The starting design was a 114-residue nanobody modelled against NADH-quinone oxidoreductase subunit C from Thermoprotei (possibly just one domain of it). It lay across the target's strands and neighbouring loops, using all three CDRs and part of its framework. All structures here were computed, and each change in binding reflects how a prediction model judged the interface, with nothing measured.

Target: MEELGNECSLQPIGPYRYQCIIEKEKIRGLAHRLSAMETTFLLLTATDYPDEKKFELTYVFWNHASKSLIIIKTHVNRDSPQIDTISDLFPGATYSEAEAYDLVGVDFIGNPHIKRGIFAPTDVVEKGIFPLRKDSGV

Starting nanobody: QVQLQESGGGLVQAGGSLRLSCAASGSISSEDPVGWYRQAPGKQREFVAISIDGETFYAGSVKGRFTISRDNAKNTVYLQMNSLEPEDTAVYYCNVGENGRDYWGQGTQVTVSA

Predicted structure:
């Protein structure tokens, strides 16, 4: 797997698996490059690190030509947790972003489906709780 | 060198189930990526599912309805398709990646009637 231009240098982390950690501001440029390749969005996860006051976002893509997983990690500030959407470039990410917002509280700027209550239970939403945060009490 | 043969396609009513099989002529390592793709008439071939090193991933349109699996003793990859919809009508292709090489089967037709 070759480099994805100036946005990241892919590092092998196992058979058929490559990873890159980027600044959140590079997500749009990287998504543009990936969308120009034979690449499918597979999933997005958000991991809460309250002691470090951050969320880690892990995007997983499948590159059909190289038959490899491309794993992109980035971090957002827990107190101001926002990042640009990639849903316009990868429609498959639309509801993964909405899920991360509803359950963890990361805001994906430009995603038209960002709203509470799609995934989180009604009582949790009414209390203003993001249930997958480690300090949520849920 | 791996040769792939799909089977199990056919005609089924909406809401029904089918199980596709892909028999490989040689041993497939658990680390080698295996997958299913499909192509509807007039459309580009699209990703359905992959299995790689014990993990599985699915296209959003089939998640929760389709399950990829493998039987290493039989050198066979499966796609269990439940809750089939007319939009699932396509030729389904098995794919195996091995040592940087890309192997495809001939495809099996799945037709889902309303």
């Amino acid at each position: 797997m070759e480099e994805l231009g100036n946005e990241c240098s892919l590092q092998p982390i196992g058979p058929y698996r490559y990873q890159c950690i980027i600044e959140k501001e590079k997500i749009r440029g990287l998504a543009h490059r990936l969308s120009a390749m034979e690449t499918t969005f597979l999933l997005l996860t958000a991991t809460d690190y309250p002691d470090e006051k951050k969320f880690e976002l892990t995007y997983v893509f499948w590159n059909h030509a190289s038959k490899s997983l491309i794993i992109i990690k980035t971090h957002v500030n827990r107190d101001s947790p926002q990042i640009d959407t990639i849903s316009d470039l990868f429609p498959g990410a639309t509801y993964s972003e909405a899920e991360a917002y509803d359950l963890v509280g990361v805001d994906f700027i430009g995603n038209p489906h960002i709203k509470r209550g799609i995934f989180a239970p009604t009582d949790v939403v009414e209390k203003g709780i993001f249930p997958l945060r480690k300090d949520s009490g849920v | 060198q791996v040769q792939l043969q799909e089977s199990g396609g056919g005609l089924v009513q909406a809401g029904g189930s089918l199980r596709l099989s892909c028999a490989a002529s040689g041993s497939i390592s658990s680390e080698d990526p295996v997958g299913w793709y499909r192509q509807a008439p007039g459309k580009q071939r699209e990703f359905v599912a992959i299995s790689i090193d014990g993990e599985t991933f699915y296209a959003g349109s089939v998640k929760g309805r389709f399950t990829i699996s493998r039987d290493n003793a039989k050198n066979t990859v499966y796609l269990q398709m439940n809750s089939l919809e007319p939009e699932d009508t396509a030729v389904y292709y098995c794919n195996v990646g091995e040592n940087g090489r890309d192997y495809w089967g001939q495809g099996t037709q799945v037709t889902v009637s309303a």

Numbering runs sequentially along each chain, without an antibody scheme. The binder's Pro33, Phe47, Ile50, Ile52 and Phe57 covered a largely hydrophobic patch that included the target's Tyr16, Leu42, Leu43, Trp62 and Leu69. Around it, binder Glu55 paired with target Arg17, and binder Asp102 with target Lys67.

The I52K/G97L mutant came with a large predicted loss of affinity. In CDR2, Ile52 had packed against the target's Tyr16, Trp62 and Leu69, while Gly97 in CDR3 only grazed Tyr16. The mutant had no reliable pose. Burying a lysine among those hydrophobic groups could be costly, though the two changes cannot be separated.

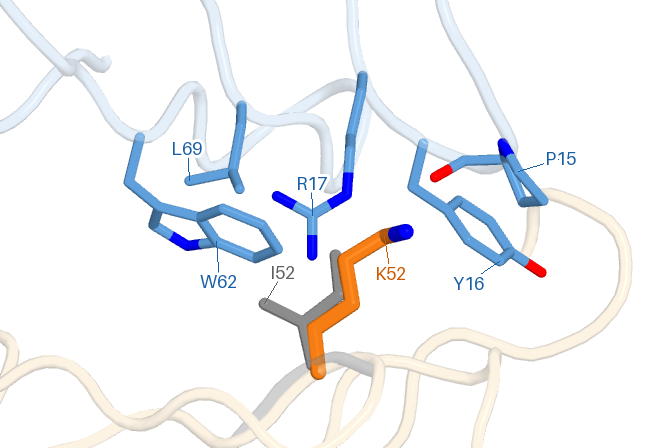
I52K overlaid on the earlier pose near target Tyr16, Trp62 and Leu69, with the old side chain gray, the new one orange and target residues blue. Here and below, any dashes link polar atoms that lie close in one sampled model; a bond that most other predictions lack is treated as absent in the text.

With E31Y/D53N/N95S, predicted binding went down sharply. Glu31 in CDR1 had rested on the target's Pro15, Asp53 in CDR2 had brushed Arg17, and Asn95 in CDR3 had hydrogen-bonded to Lys67. No dependable placement emerged. Removing two acids from a binder facing basic residues may have contributed.

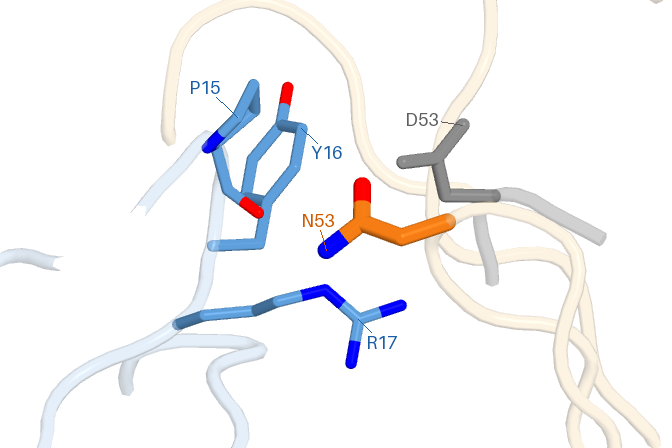
D53N overlaid on the earlier pose, beside target Pro15, Tyr16 and Arg17.

When the binder took on E31I alone, its modelled engagement was impaired. Isoleucine might seem a natural partner for the target's Pro15, but the contact Glu31 had made gave way to an uncertain pose, leaving the cause unclear.

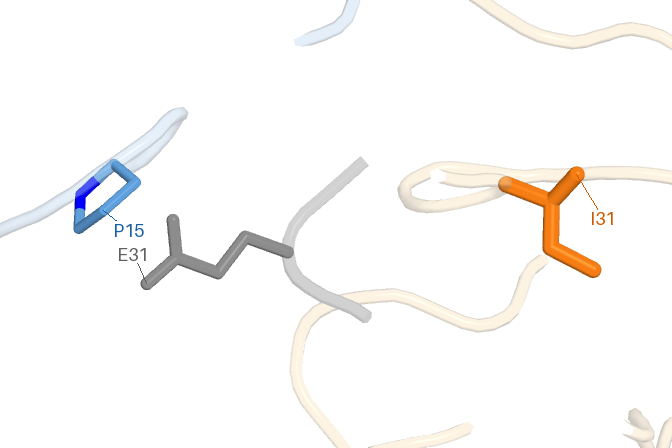
E31I overlaid on the earlier pose, next to target Pro15.

The F57W/N95T/G97K mutant was expected to bind much more weakly than the current lead, still the starting design, and could not be placed with confidence. Phe57 in CDR2 had lain on the target's Leu42, Leu43 and Leu69, where tryptophan may have been too bulky. The other changes replaced a hydrogen-bond partner of target Lys67 and added a positive charge nearby.

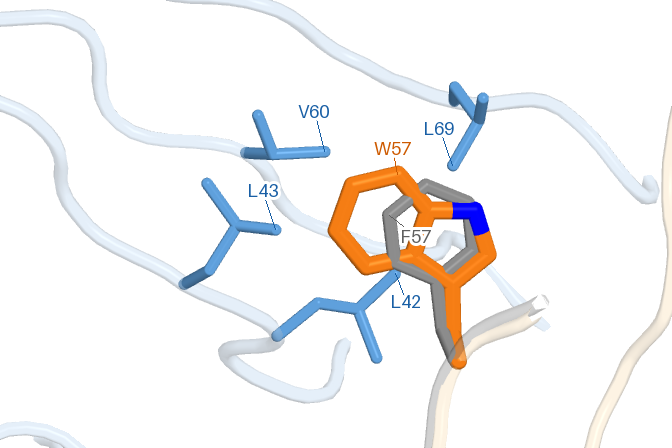
F57W overlaid on the earlier pose, with target Leu42, Leu43, Val60 and Leu69.

The predicted effect of E98Q was weaker binding. Glu98 in CDR3 had only skimmed the target's Tyr16, and the mutant's pose was unreliable, so the contacts did not explain the cost of neutralising it.

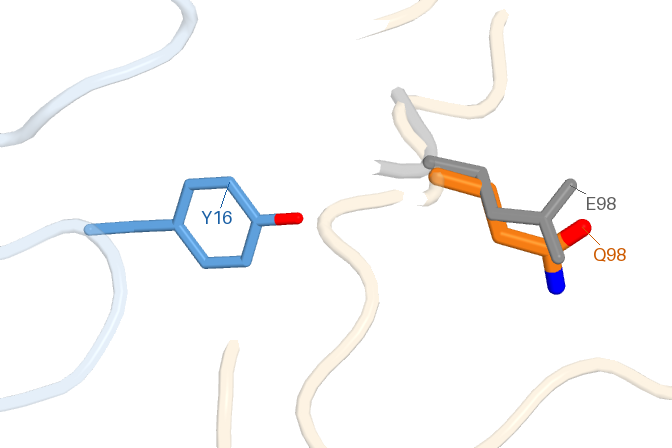
E98Q beside target Tyr16.

I50V/D53Y/F57R left the nanobody a far weaker binder in the model, with no settled pose. These CDR2 changes shortened the side chain against the target's Trp62, removed an acid near Arg17, and put a charge where Phe57 had covered three leucines. Any of them could have hurt.

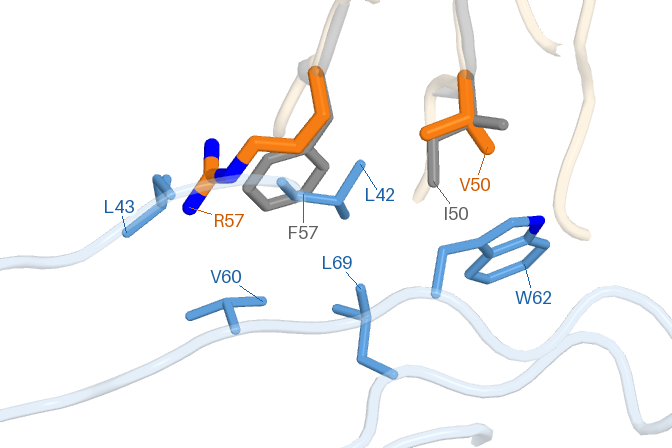
F57R and I50V overlaid on the earlier pose, with target Leu42, Leu43, Val60, Trp62 and Leu69.

I50F/R101V brought a predicted gain in affinity and became the current lead. Ile50 had packed only on the target's Trp62, whereas Phe50 reached Leu42 too, suggesting that the larger ring filled the patch better. In CDR3, Arg101 had made no stable contact and Val101 just grazed target Lys67, though losing a positive charge there could also have helped. The pose shifted, costing binder Asp32 and Pro33 their contacts with Tyr16, and binder Tyr37 its hydrogen bond to Trp62.

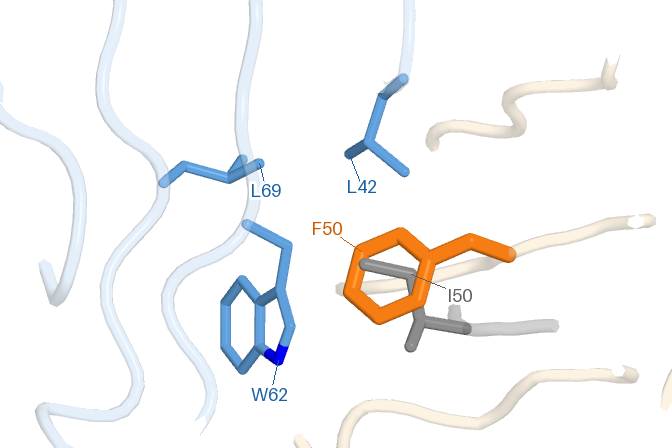
I50F among target Leu42, Trp62 and Leu69.

Computed binding fell steeply with F50E/N95F. Glutamate replaced the ring lying on the target's Leu42 and Trp62, and phenylalanine replaced an asparagine that by now only brushed His64. The pose became uncertain, plausibly because a carboxylate suited that hydrophobic surface poorly.

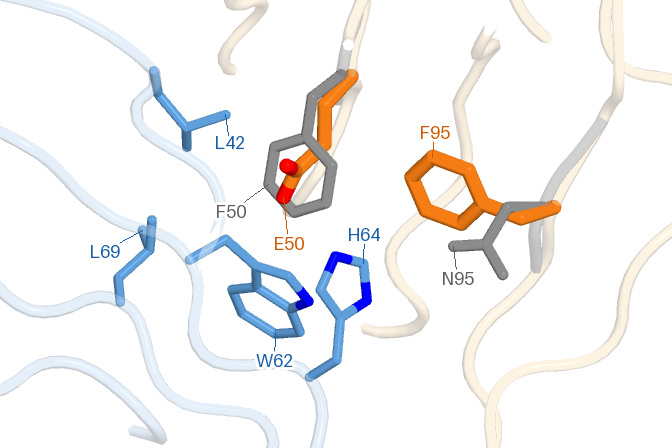
F50E and N95F overlaid on the earlier pose, with target Leu42, Trp62, His64 and Leu69.

With P33Y, engagement was predicted to be badly impaired. Pro33 in CDR1 had packed on the target's Trp62, and the tyrosine version found no trustworthy placement. Proline is compact and restrains the backbone, so crowding or an altered loop shape may have been responsible.

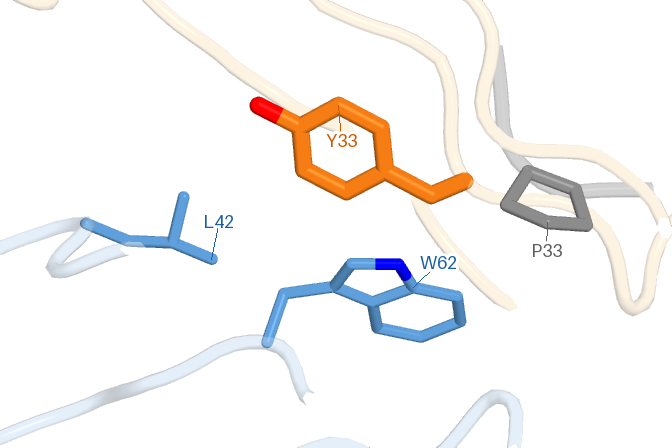
P33Y near target Leu42 and Trp62.

The F57L/Y58K mutant was expected to bind far more weakly than the current lead. Phe57 had spanned the target's Leu42, Leu43 and Val60, while its CDR2 neighbour Tyr58 hardly reached Leu42. No convincing pose remained. Leucine may have covered too little surface, but the added lysine was an equally untested suspect.

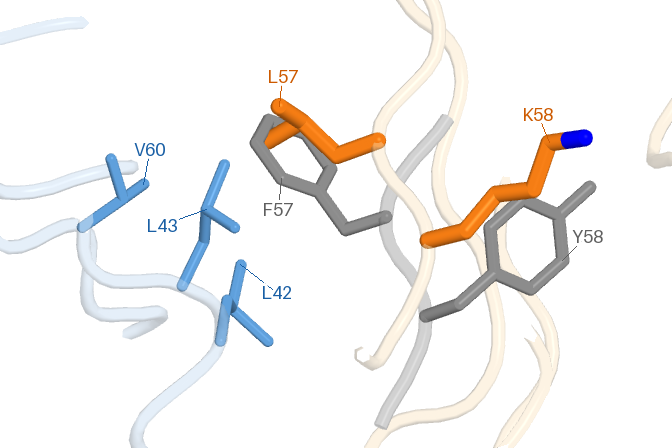
F57L and Y58K with target Leu42, Leu43 and Val60.

The modelled effect of I52V/G97D/N99R was much stronger binding, making this the current lead. Val52 kept the isoleucine's packing on the target's Tyr16 and Trp62 and added Leu69. Gly97 had lacked a stable contact, but Asp97 packed against target Lys67 and formed a salt bridge with it. Position 99 in CDR3 made no lasting contact before or after.

Elsewhere, binder Glu31 gained a backbone hydrogen bond to Tyr16, and Asp53 gained packing on Tyr16 and a backbone hydrogen bond to Arg17, while Tyr37 lost its bond to His64. The new charge pair and a snugger CDR2 were both plausible contributors, though no change was isolated.

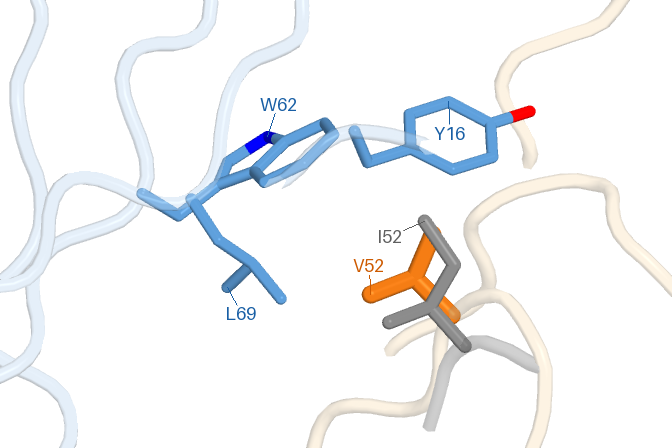
I52V against target Tyr16, Trp62 and Leu69.

D102G left the design a much poorer predicted binder, without a reliable pose. It removed the CDR3 salt bridge between Asp102 and the target's Lys67. Asp97 apparently could not compensate, although glycine may also have loosened the loop.

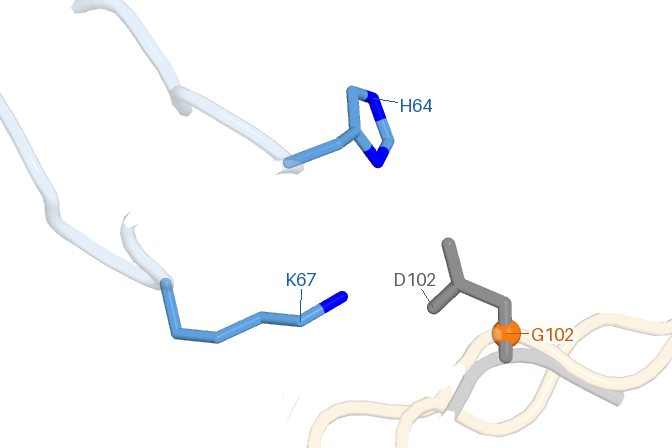
D102G overlaid on the earlier pose, near target His64 and Lys67.

E31M gave a predicted affinity gain and was carried forward. Glu31's backbone hydrogen bond to the target's Tyr16 disappeared, and Met31 made no consistent contact. Binder Asp32 regained its hydrogen bond to Tyr16, while Asp53 lost its backbone bond to Arg17. The benefit was perhaps indirect, through how CDR1 settled. Isoleucine had hurt here in the starting background, so hydrophobicity alone was no explanation.

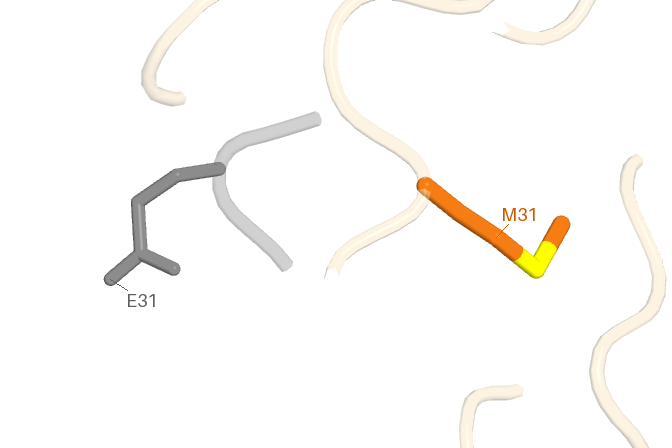
E31M, with the previous binder overlaid on the new pose and no target residue close enough to draw.

On introducing D53W, predicted binding dropped heavily. Asp53 had by then packed on the target's Tyr16 and Arg17 and formed a salt bridge with the latter, whereas Trp53 kept only the Tyr16 packing. Binder Asp32 and Val52 also lost their Tyr16 contacts, suggesting that the bulky ring disturbed its neighbours as well as removing a charge pair.

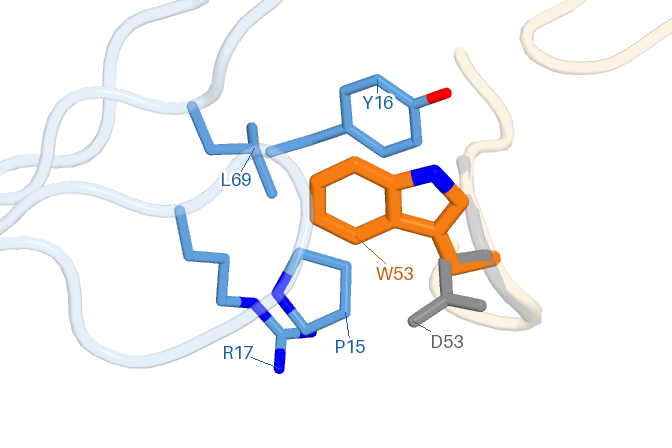
D53W with target Pro15, Tyr16, Arg17 and Leu69.

With D32L/P33I/E55G, modelled engagement was severely impaired and the pose was uncertain. The changes replaced Asp32, which hydrogen-bonded to the target's Tyr16, Pro33, which lay on Trp62, and Glu55, which paired with Arg17. Their separate costs were unknown.

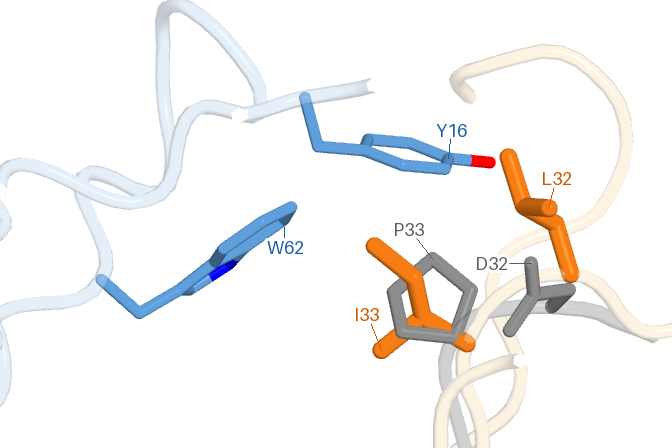
P33I and D32L overlaid on the earlier pose, beside target Tyr16 and Trp62.

The best design overall was therefore E31M/I50F/I52V/G97D/N99R/R101V, with a confidently modelled interface and much stronger predicted binding than the start.

Final nanobody: QVQLQESGGGLVQAGGSLRLSCAASGSISSMDPVGWYRQAPGKQREFVAFSVDGETFYAGSVKGRFTISRDNAKNTVYLQMNSLEPEDTAVYYCNVDERGVDYWGQGTQVTVSA

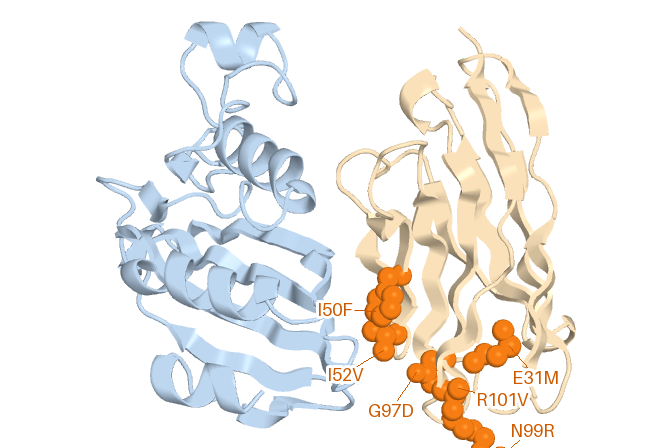
The final complex, with the target pale blue, the binder pale orange and side chains that differ from the start as orange spheres.

Taken together, the predictions favored a hydrophobic centre edged with acids. The binder's Phe47, Phe50 and Phe57 covered target Leu42 and its surroundings, while compact Pro33 and Val52 joined Phe50 on Trp62. At the rim, binder Asp53 and Glu55 paired with target Arg17, Asp97 and Asp102 with Lys67, and Asp32 hydrogen-bonded to Tyr16. Framework Lys63 added a salt bridge to target Glu99.

The clearest things to avoid, from single changes, were a large aromatic at binder position 33 or 53 and the loss of Asp102. Charges at 50, 52 or 57 and any replacement of Phe57 also fared badly, though only ever in combination with other changes.